# Designing an antibody against a GOLD domain-containing protein

How does an antibody grip a surface where positive and negative side chains sit among exposed backbone groups and a few nonpolar patches? Burying a polar group costs it its water, so the antibody must supply a partner in return, and that takes the right shape as well as the right chemistry. Our target is a GOLD domain-containing protein from Rhabditina, possibly one domain of a longer chain, and our binder is an antibody Fv.

Target sequence: EIADRLSAKRDPIHSSKYWTPDDLAPAVSNLTRVNIPAGRKMNISFVLKSTSPAHFVINRYGNRTYGMSILYSSSQDPSIDTSEMVDWSPFFEYPSMPTVDRMRERAPGPGVYRVVFHNETAWIRSLDVCYRVVFEDDNG

Starting antibody: VH: EVQLVESGGGLVQPGGSLRLSCAASGFTISRYRMHWVRQAPGKGLEWVASIIVSLGLTYYADSVKGRFTISADTSKNTAYLQMNSLRAEDTAVYYCARETDGPYGDGFDYWGQGTLVTVSS VL: DIQMTQSPSSLSASVGDRVTITCRASQSIGNFLAWYQQKPGKAPKLLIYSASTLQSGVPSRFSGSRSGTDFTLTISSLQPEDFATYYCQQSYNGPSLTFGQGTKVEIK

Computed backbone of the complex, before any changes:
């Protein structure tokens, strides 16, 4: 067990210099990986059915600066048109962190949550993003 | 109901200009990528230009780069294609299309009826 | 640019036939491929996007699949309304989209 954690720590000291690759490797391996081509974006929809209070939680990692926004609708239809949804978490460009970045926000209610990863301004380079979304029930 | 209605096509001499309009209803173009696609008589589909309306980012096929300009006016919910220095090979039906709102945002789910542009001496 | 090569350029078939149309990309494009149907004098209609996802309202006899850079549109049992021209289109390269040259499906 100790050896397993230590064996993942064989990389050189980075310029940010006080973290280890082990913290990135396990978190990234547990996330869904997507590649977003130059000039494209990617939408991922999640449905919260429960009316009980909950938090929207996203763990995320980009191999470089990545754009993200989140839209919301009280509709239960995951194919709902983006034009019918509202901006819940507005567009922002996030830095590539040495560790998986965790965002946790109180969910506005049941409905569709559409995460949008953006690479529209790229002319050549694709963007690698890893993510995992869960809804954490406040009762537990 | 989503609708796209093109207008502004017609007959023009080589070297001339035309401006095509694509009036959108049933959705707000500011959240979408809009496209122009043309089809010469008896030929296949050719992508011409795209705009990511919210960002003002534009892309063009090599065959029209420098001559055509795609734009949008969100207050009128309308996209435009300004065509300059027209050539005989630009003769085609011009379609306006909206990119899907699917998970990967690919494919054009709504198209207008098309407007004919004829470039002839 | 990414070139999309469709085959065949045309085919003749009877109602009830299984029809297969292929499209080959000149490079890897992942699942960024759409299929369209076009009837004479009409705008194209989206059938399939993301290589295999059926657009809402499109009959289930249509399906799409991918093997590497080869993409297939299948009509499991051809109907009279399916006689049309079919186009594939890549959207992997966001700054430069391309269509295949089309496949005309005619009544035998």
């Amino acid at each position: 067990e100790i050896a397993d954690r230590l064996s993942a720590k064989r990389d050189p000291i980075h310029s940010s210099k006080y973290w280890t690759p082990d913290d990135l490797a396990p978190a990234v391996s547990n996330l869904t990986r997507v590649n977003i081509p130059a000039g494209r974006k990617m939408n991922i929809s999640f449905v919260l059915k429960s009316t009980s209070p909950a938090h929207f939680v996203i763990n995320r990692y980009g191999n470089r600066t990545y754009g993200m926004s989140i839209l919301y609708s009280s509709s239960q239809d995951p194919s709902i048109d983006t034009s019918e949804m509202v901006d819940w978490s507005p567009f922002f460009e996030y830095p590539s962190m040495p560790t998986v970045d965790r965002m946790r926000e109180r969910a506005p209610g049941p409905g569709v949550y559409r995460v949008v990863f953006h690479n529209e301004t790229a002319w050549i380079r694709s963007l690698d993003v890893c993510y995992r979304v869960v809804f954490e029930d406040d009762n537990g | 109901e989503v609708q796209l209605v093109e207008s502004g096509g017609g007959l023009v001499q080589p070297g001339g200009s035309l401006r095509l309009s694509c009036a959108a209803s049933g959705f707000t173009i500011s959240r979408y990528r809009m496209h122009w696609v043309r089809q010469a008589p008896g030929k296949g589909l050719e992508w011409v230009a795209s705009i990511i309306v919210s960002l003002g980012l534009t892309y063009y096929a090599d065959s029209v780069k420098g001559r055509f300009t795609i734009s949008a006016d969100t207050s009128k919910n309308t996209a435009y294609l300004q065509m300059n220095s027209l050539r005989a090979e630009d003769t085609a039906v011009y379609y306006c299309a909206r990119e899907t709102d699917g998970p990967y945002g690919d494919g054009f789910d709504y198209w207008g009826q098309g407007t004919l542009v004829t470039v002839s001496s | 640019d990414i070139q999309m090569t469709q085959s065949p350029s045309s085919l003749s078939a009877s109602v009830g036939d299984r029809v297969t149309i292929t499209c080959r990309a000149s490079q890897s494009i992942g699942n960024f491929l759409a299929w369209y149907q076009q009837k004479p004098g009409k705008a194209p209609k989206l059938l399939i996007y993301s290589a295999s996802t059926l657009q809402s309202g499109v009959p289930s006899r249509f399906s799409g699949s991918r093997s590497g850079t080869d993409f297939t549109l299948t009509i499991s049992s051809l109907q009279p309304e399916d006689f049309a021209t079919y186009y594939c289109q890549q959207s992997y390269n966001g700054p430069s989209l391309t269509f295949g040259q089309g496949t005309k499906v005619e009544i035998k």

Residues are numbered sequentially along each chain, not by an antibody convention. The structures are computed, and every change in binding described here is a prediction rather than a measurement. Each design is made from, and compared with, the best so far, which we call the incumbent.

1. What happens with light-chain Ser91Pro, in CDR-L3? The design ranks worse. The backbone of Ser91 hydrogen-bonds to the target's Arg40, whereas the proline variant cannot be placed on the target with confidence. Proline's ring restricts the backbone, and may bend the loop away from that bond.

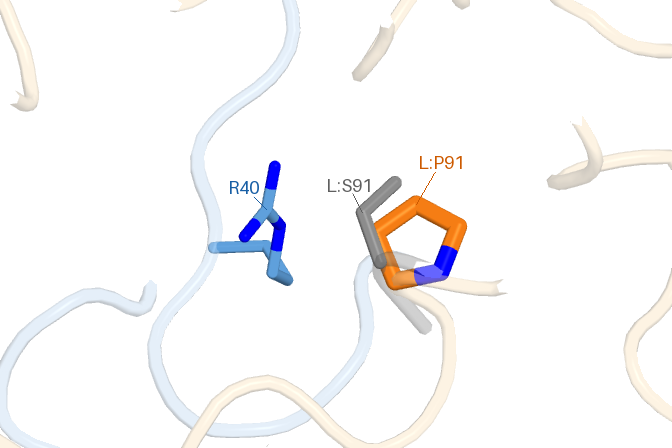
Light-chain Ser91Pro beside target Arg40, with the old side chain in gray, the new in orange and target residues in blue. The close-ups each come from a single predicted structure, whose polar contacts are dashed; the description keeps to bonds found in a majority of the models.

2. What about light-chain Ser91Thr/Tyr92Asp, in the same loop? Predicted binding is reduced, and the model settles on no reliable complex. Threonine adds a branch at the position that bonds to target Arg40, while aspartate puts a charge where Tyr92 rested against the target's nonpolar Pro37. Either could be responsible.

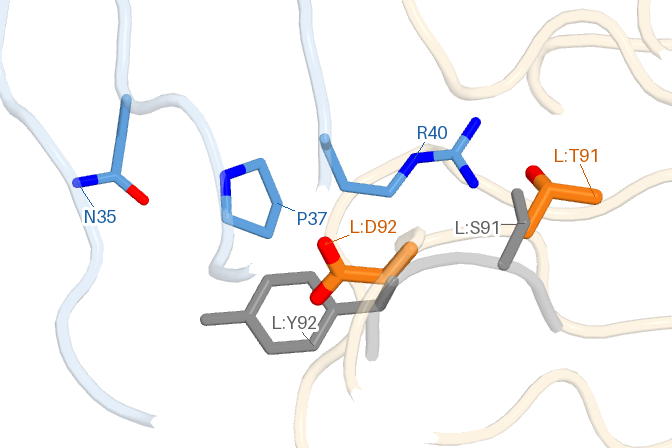
Light-chain Ser91Thr/Tyr92Asp with target Asn35, Pro37 and Arg40.

3. How does heavy-chain Leu57Met, in CDR-H2, fare together with light-chain Gly94Tyr, in CDR-L3? The calculation disfavors the pair. Leu57 lies against target Glu120 and Thr121, and Gly94 makes a backbone-to-backbone hydrogen bond with target Ala38. The variant's placement is uncertain. Tyrosine may crowd that close approach, but we cannot separate its effect from that of the more flexible methionine.

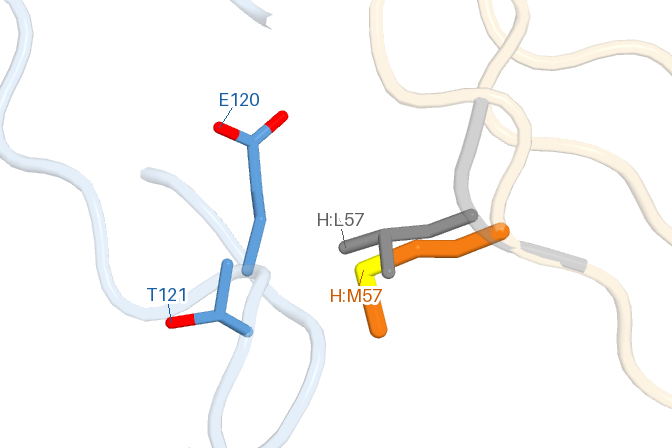
Heavy-chain Leu57Met with target Glu120 and Thr121.

4. What does heavy-chain Asp101Ile do in CDR-H3? It ranks worse, with no dependable pose. Although Asp101 sits near the like charge of target Asp81, it forms a salt bridge with target Arg114 and hydrogen-bonds to target Thr82. An isoleucine side chain can do neither, which probably outweighs any relief from repulsion.

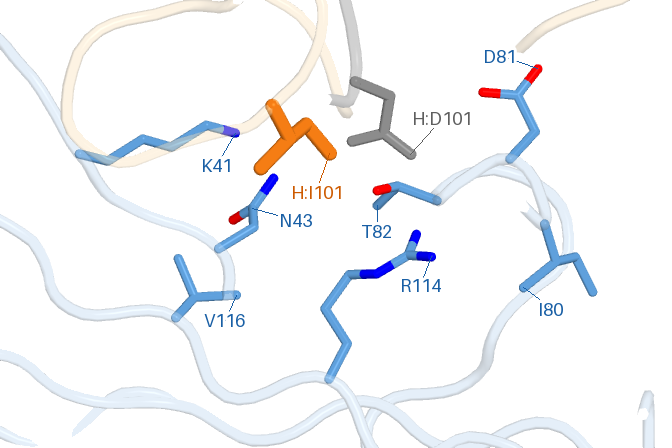
Heavy-chain Asp101Ile among target residues including Asp81, Thr82 and Arg114.

5. And its neighbor, with heavy-chain Gly102His? This design is disfavored. Gly102 offers its backbone to target Asn43 for a hydrogen bond, and with histidine the model cannot say where the antibody sits. The loop may need glycine's small size or its freedom to turn.

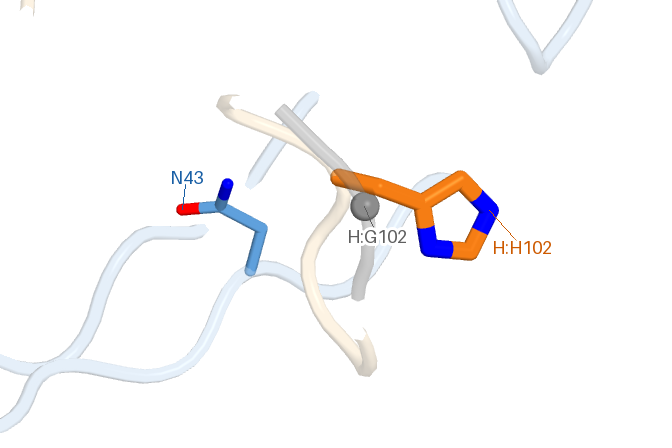
Heavy-chain Gly102His beside target Asn43.

6. What follows from light-chain Phe32Trp, in CDR-L1? Predicted binding improves, and this design becomes the incumbent. Phenylalanine packed against target Pro37; tryptophan keeps that contact and also reaches Arg40 and Met42. The broader ring plausibly buries more surface, enough to offset heavy-chain Arg31 losing its packing with target Thr82 and its salt bridge with target Asp87.

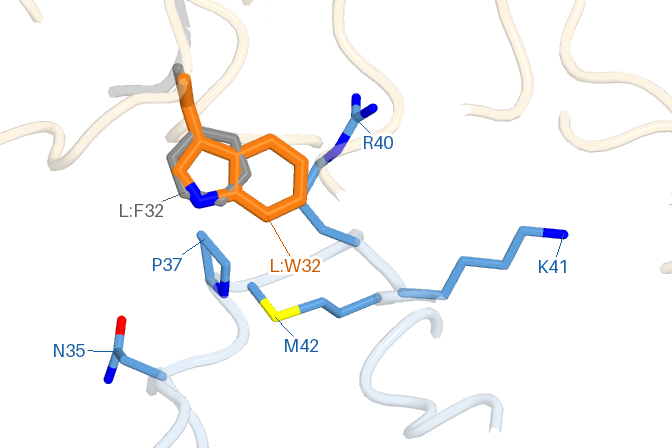
Light-chain Phe32Trp with target residues including Pro37, Arg40 and Met42.

7. Where does heavy-chain Ile52Lys, in CDR-H2, leave us? It ranks worse than the incumbent. Isoleucine packed against target Glu120, and lysine forms a salt bridge with it instead. Pairing charges looks attractive, but both must shed water and the lysine must give up flexibility, so the bridge may be worth less than the packing it replaces.

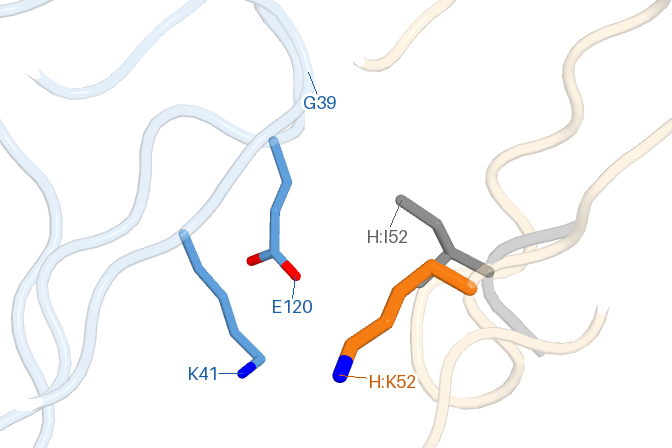
Heavy-chain Ile52Lys with target Gly39, Lys41 and Glu120.

8. What of heavy-chain Arg33Leu, in CDR-H1, combined with light-chain Tyr92Ser? Predicted binding is greatly reduced, and no convincing complex emerges. Arg33 hydrogen-bonds to the backbone of target Gly39, despite lying near the positive Arg40. Leucine's side chain cannot make that bond, and serine lacks the ring that covered target Pro37. This design alone cannot apportion the loss.

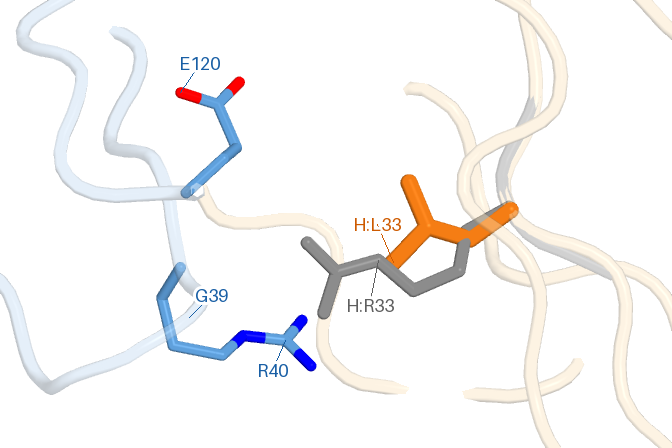
Heavy-chain Arg33Leu with target Gly39, Arg40 and Glu120.

9. How does the calculation judge heavy-chain Tyr59Arg, in CDR-H2, with light-chain Gly94Gln? It disfavors them. Arginine still packs against target Trp123 but lacks tyrosine's hydrogen bond to the backbone of Glu120. Glutamine touches target Gly39 and Arg40, while glycine's backbone bond to Ala38 disappears. Heavy-chain Leu55 also loses contact with target Glu120, and light-chain Pro95 with target Ala38. The new packing seems poor compensation, though neither mutation is tested alone.

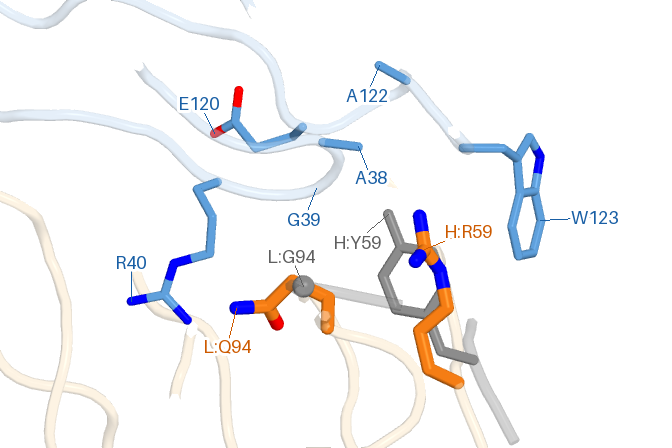
Heavy-chain Tyr59Arg and light-chain Gly94Gln with target residues including Ala38, Gly39, Arg40, Glu120 and Trp123.

10. What comes of heavy-chain Gly105Pro, in CDR-H3? The design ranks far better and takes over as incumbent. Proline keeps glycine's backbone hydrogen bond to target Arg40 and adds packing against Lys41 and Asn43. Nearby, heavy-chain Asp101 gains backbone hydrogen bonds with target Thr82, and heavy-chain Pro103 meets target Ser79. Heavy-chain Tyr104 leaves target Met42, and light-chain Ser91 loses its bond to Arg40. The ring probably both fills space and holds the loop in a shape that suits the site.

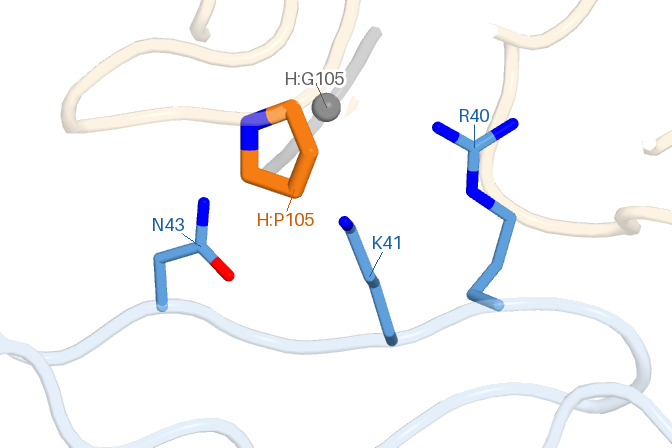
Heavy-chain Gly105Pro with target Arg40, Lys41 and Asn43.

11. What does light-chain Ser91Arg do on this background? The calculation strongly disfavors it and finds no trustworthy pose. Ser91 now only grazes target Arg40, and arginine would bring bulk and a like charge there. Every replacement tried here is larger than serine, so limited room is a possible common cause.

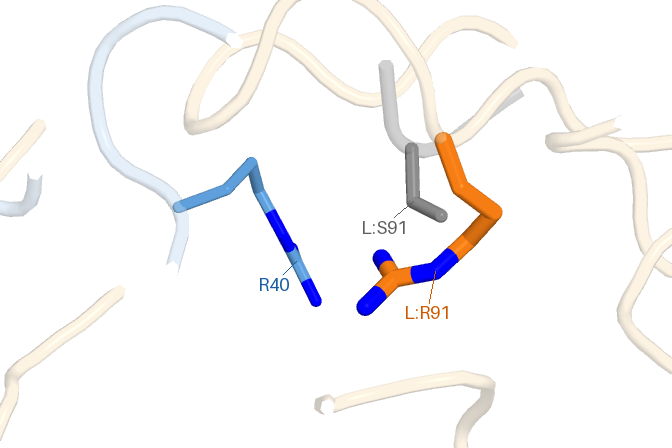
Light-chain Ser91Arg beside target Arg40.

12. And light-chain Leu97Phe, further along CDR-L3? It ranks far worse. Leucine and phenylalanine alike make only glancing contact with target Arg40, so the contacts do not explain the result. The larger ring might disturb the antibody's own packing.

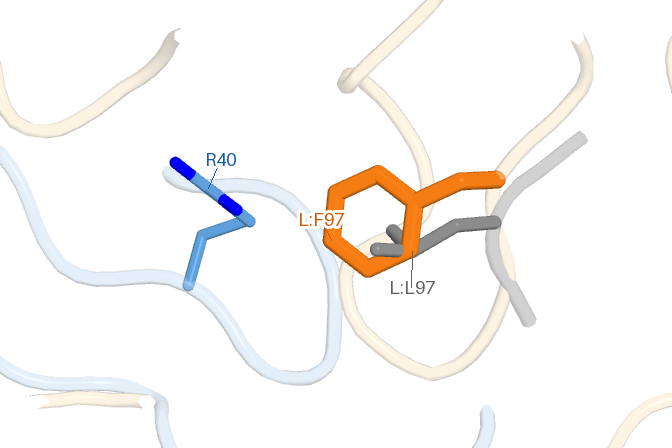
Light-chain Leu97Phe near target Arg40.

13. How does heavy-chain Asp101Tyr compare? Predicted binding falls sharply, and the pose becomes unreliable. In the incumbent, Asp101 forms a salt bridge with target Lys41 and hydrogen-bonds to Asn43 and Thr82. Tyrosine, like isoleucine earlier, is bulkier and uncharged, which suggests that this polar spot calls for a compact, negative side chain.

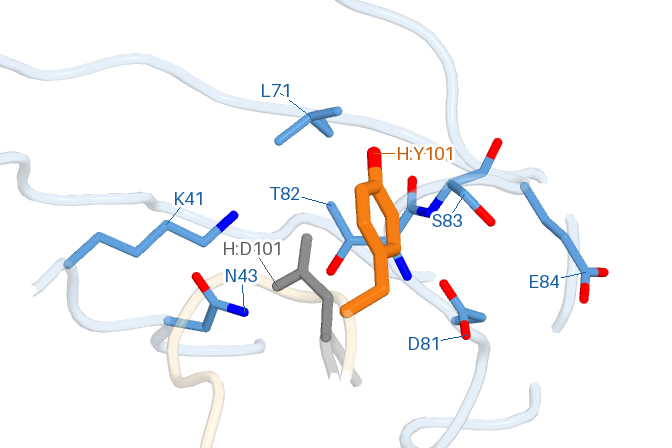
Heavy-chain Asp101Tyr among target residues including Lys41, Asn43 and Thr82.

14. What about heavy-chain Arg31Lys/Val53Pro, in CDR-H1 and CDR-H2? The calculation favors the pair, giving us a new incumbent. Lysine packs against target Ser83 and hydrogen-bonds to its backbone, just as arginine did, and neither residue at position 53 touches the target steadily. The gains appear in CDR-H3, where Asp101 adds a hydrogen bond to target Thr82 and the Gly102 backbone adds one to target Arg114. The effect may be indirect, and neither mutation can claim it alone.

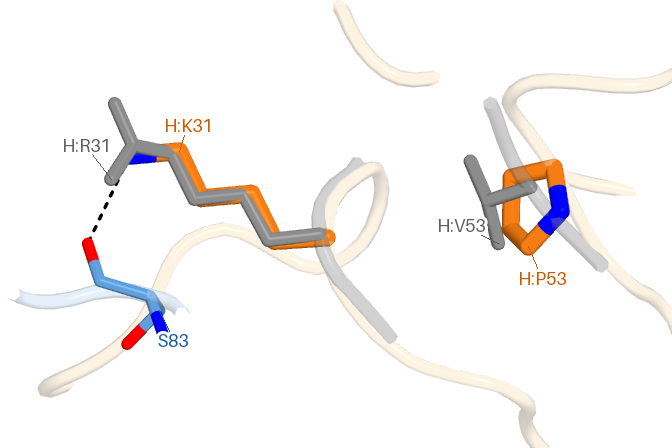
Heavy-chain Arg31Lys/Val53Pro with target Ser83.

15. What does heavy-chain Arg33Leu do by itself? It ranks far worse, with no confidently modelled complex. Arginine's hydrogen bond to the backbone of target Gly39 appears to matter more than its repulsion from Arg40. This mutation could therefore account for the result of design 8, leaving the effect of light-chain Tyr92Ser unknown.

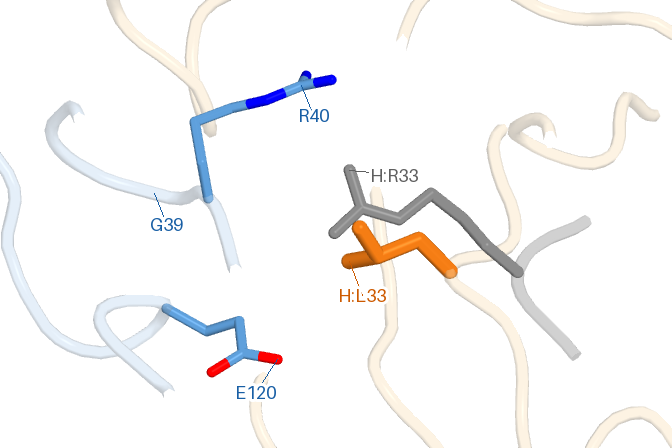
Heavy-chain Arg33Leu with target Gly39, Arg40 and Glu120.

The best overall is design 14, which carries light-chain Phe32Trp and heavy-chain Arg31Lys/Val53Pro/Gly105Pro. It ranks far better than the start, and its interface is predicted with confidence.

Final antibody: VH: EVQLVESGGGLVQPGGSLRLSCAASGFTISKYRMHWVRQAPGKGLEWVASIIPSLGLTYYADSVKGRFTISADTSKNTAYLQMNSLRAEDTAVYYCARETDGPYPDGFDYWGQGTLVTVSS VL: DIQMTQSPSSLSASVGDRVTITCRASQSIGNWLAWYQQKPGKAPKLLIYSASTLQSGVPSRFSGSRSGTDFTLTISSLQPEDFATYYCQQSYNGPSLTFGQGTKVEIK

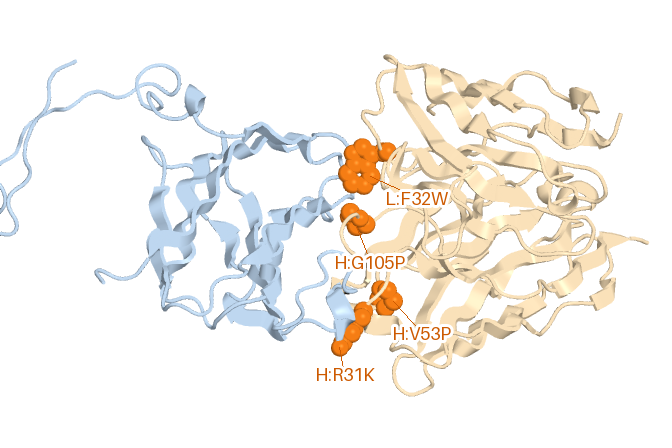
The whole final complex, with the target in pale blue, the antibody in pale orange and side chains that differ from the start as orange spheres.

So what does this target want? Along its stretch from Pro37 to Asn43, the predictions favor close packing combined with backbone hydrogen bonds: a broad aromatic ring at light-chain 32, proline at heavy-chain 105, glycine at heavy-chain 102, and arginine at heavy-chain 33 to reach Gly39. They favor aspartate at heavy-chain 101, facing target Lys41, Asn43 and Thr82. In the best model, heavy-chain Glu99 also pairs with target Arg40, though it was never varied.

Around target Glu120 and Trp123, the favored design keeps heavy-chain Ile52, Leu57 and Tyr59, and near Pro37 and Ala38 it keeps light-chain Tyr92 and Gly94. Of these, only Ile52 was tested alone. The predictions argue against enlarging light-chain Ser91 or Leu97, trading packing for a charge pair at heavy-chain 52, and removing a well-partnered charged residue merely because a like charge lies nearby.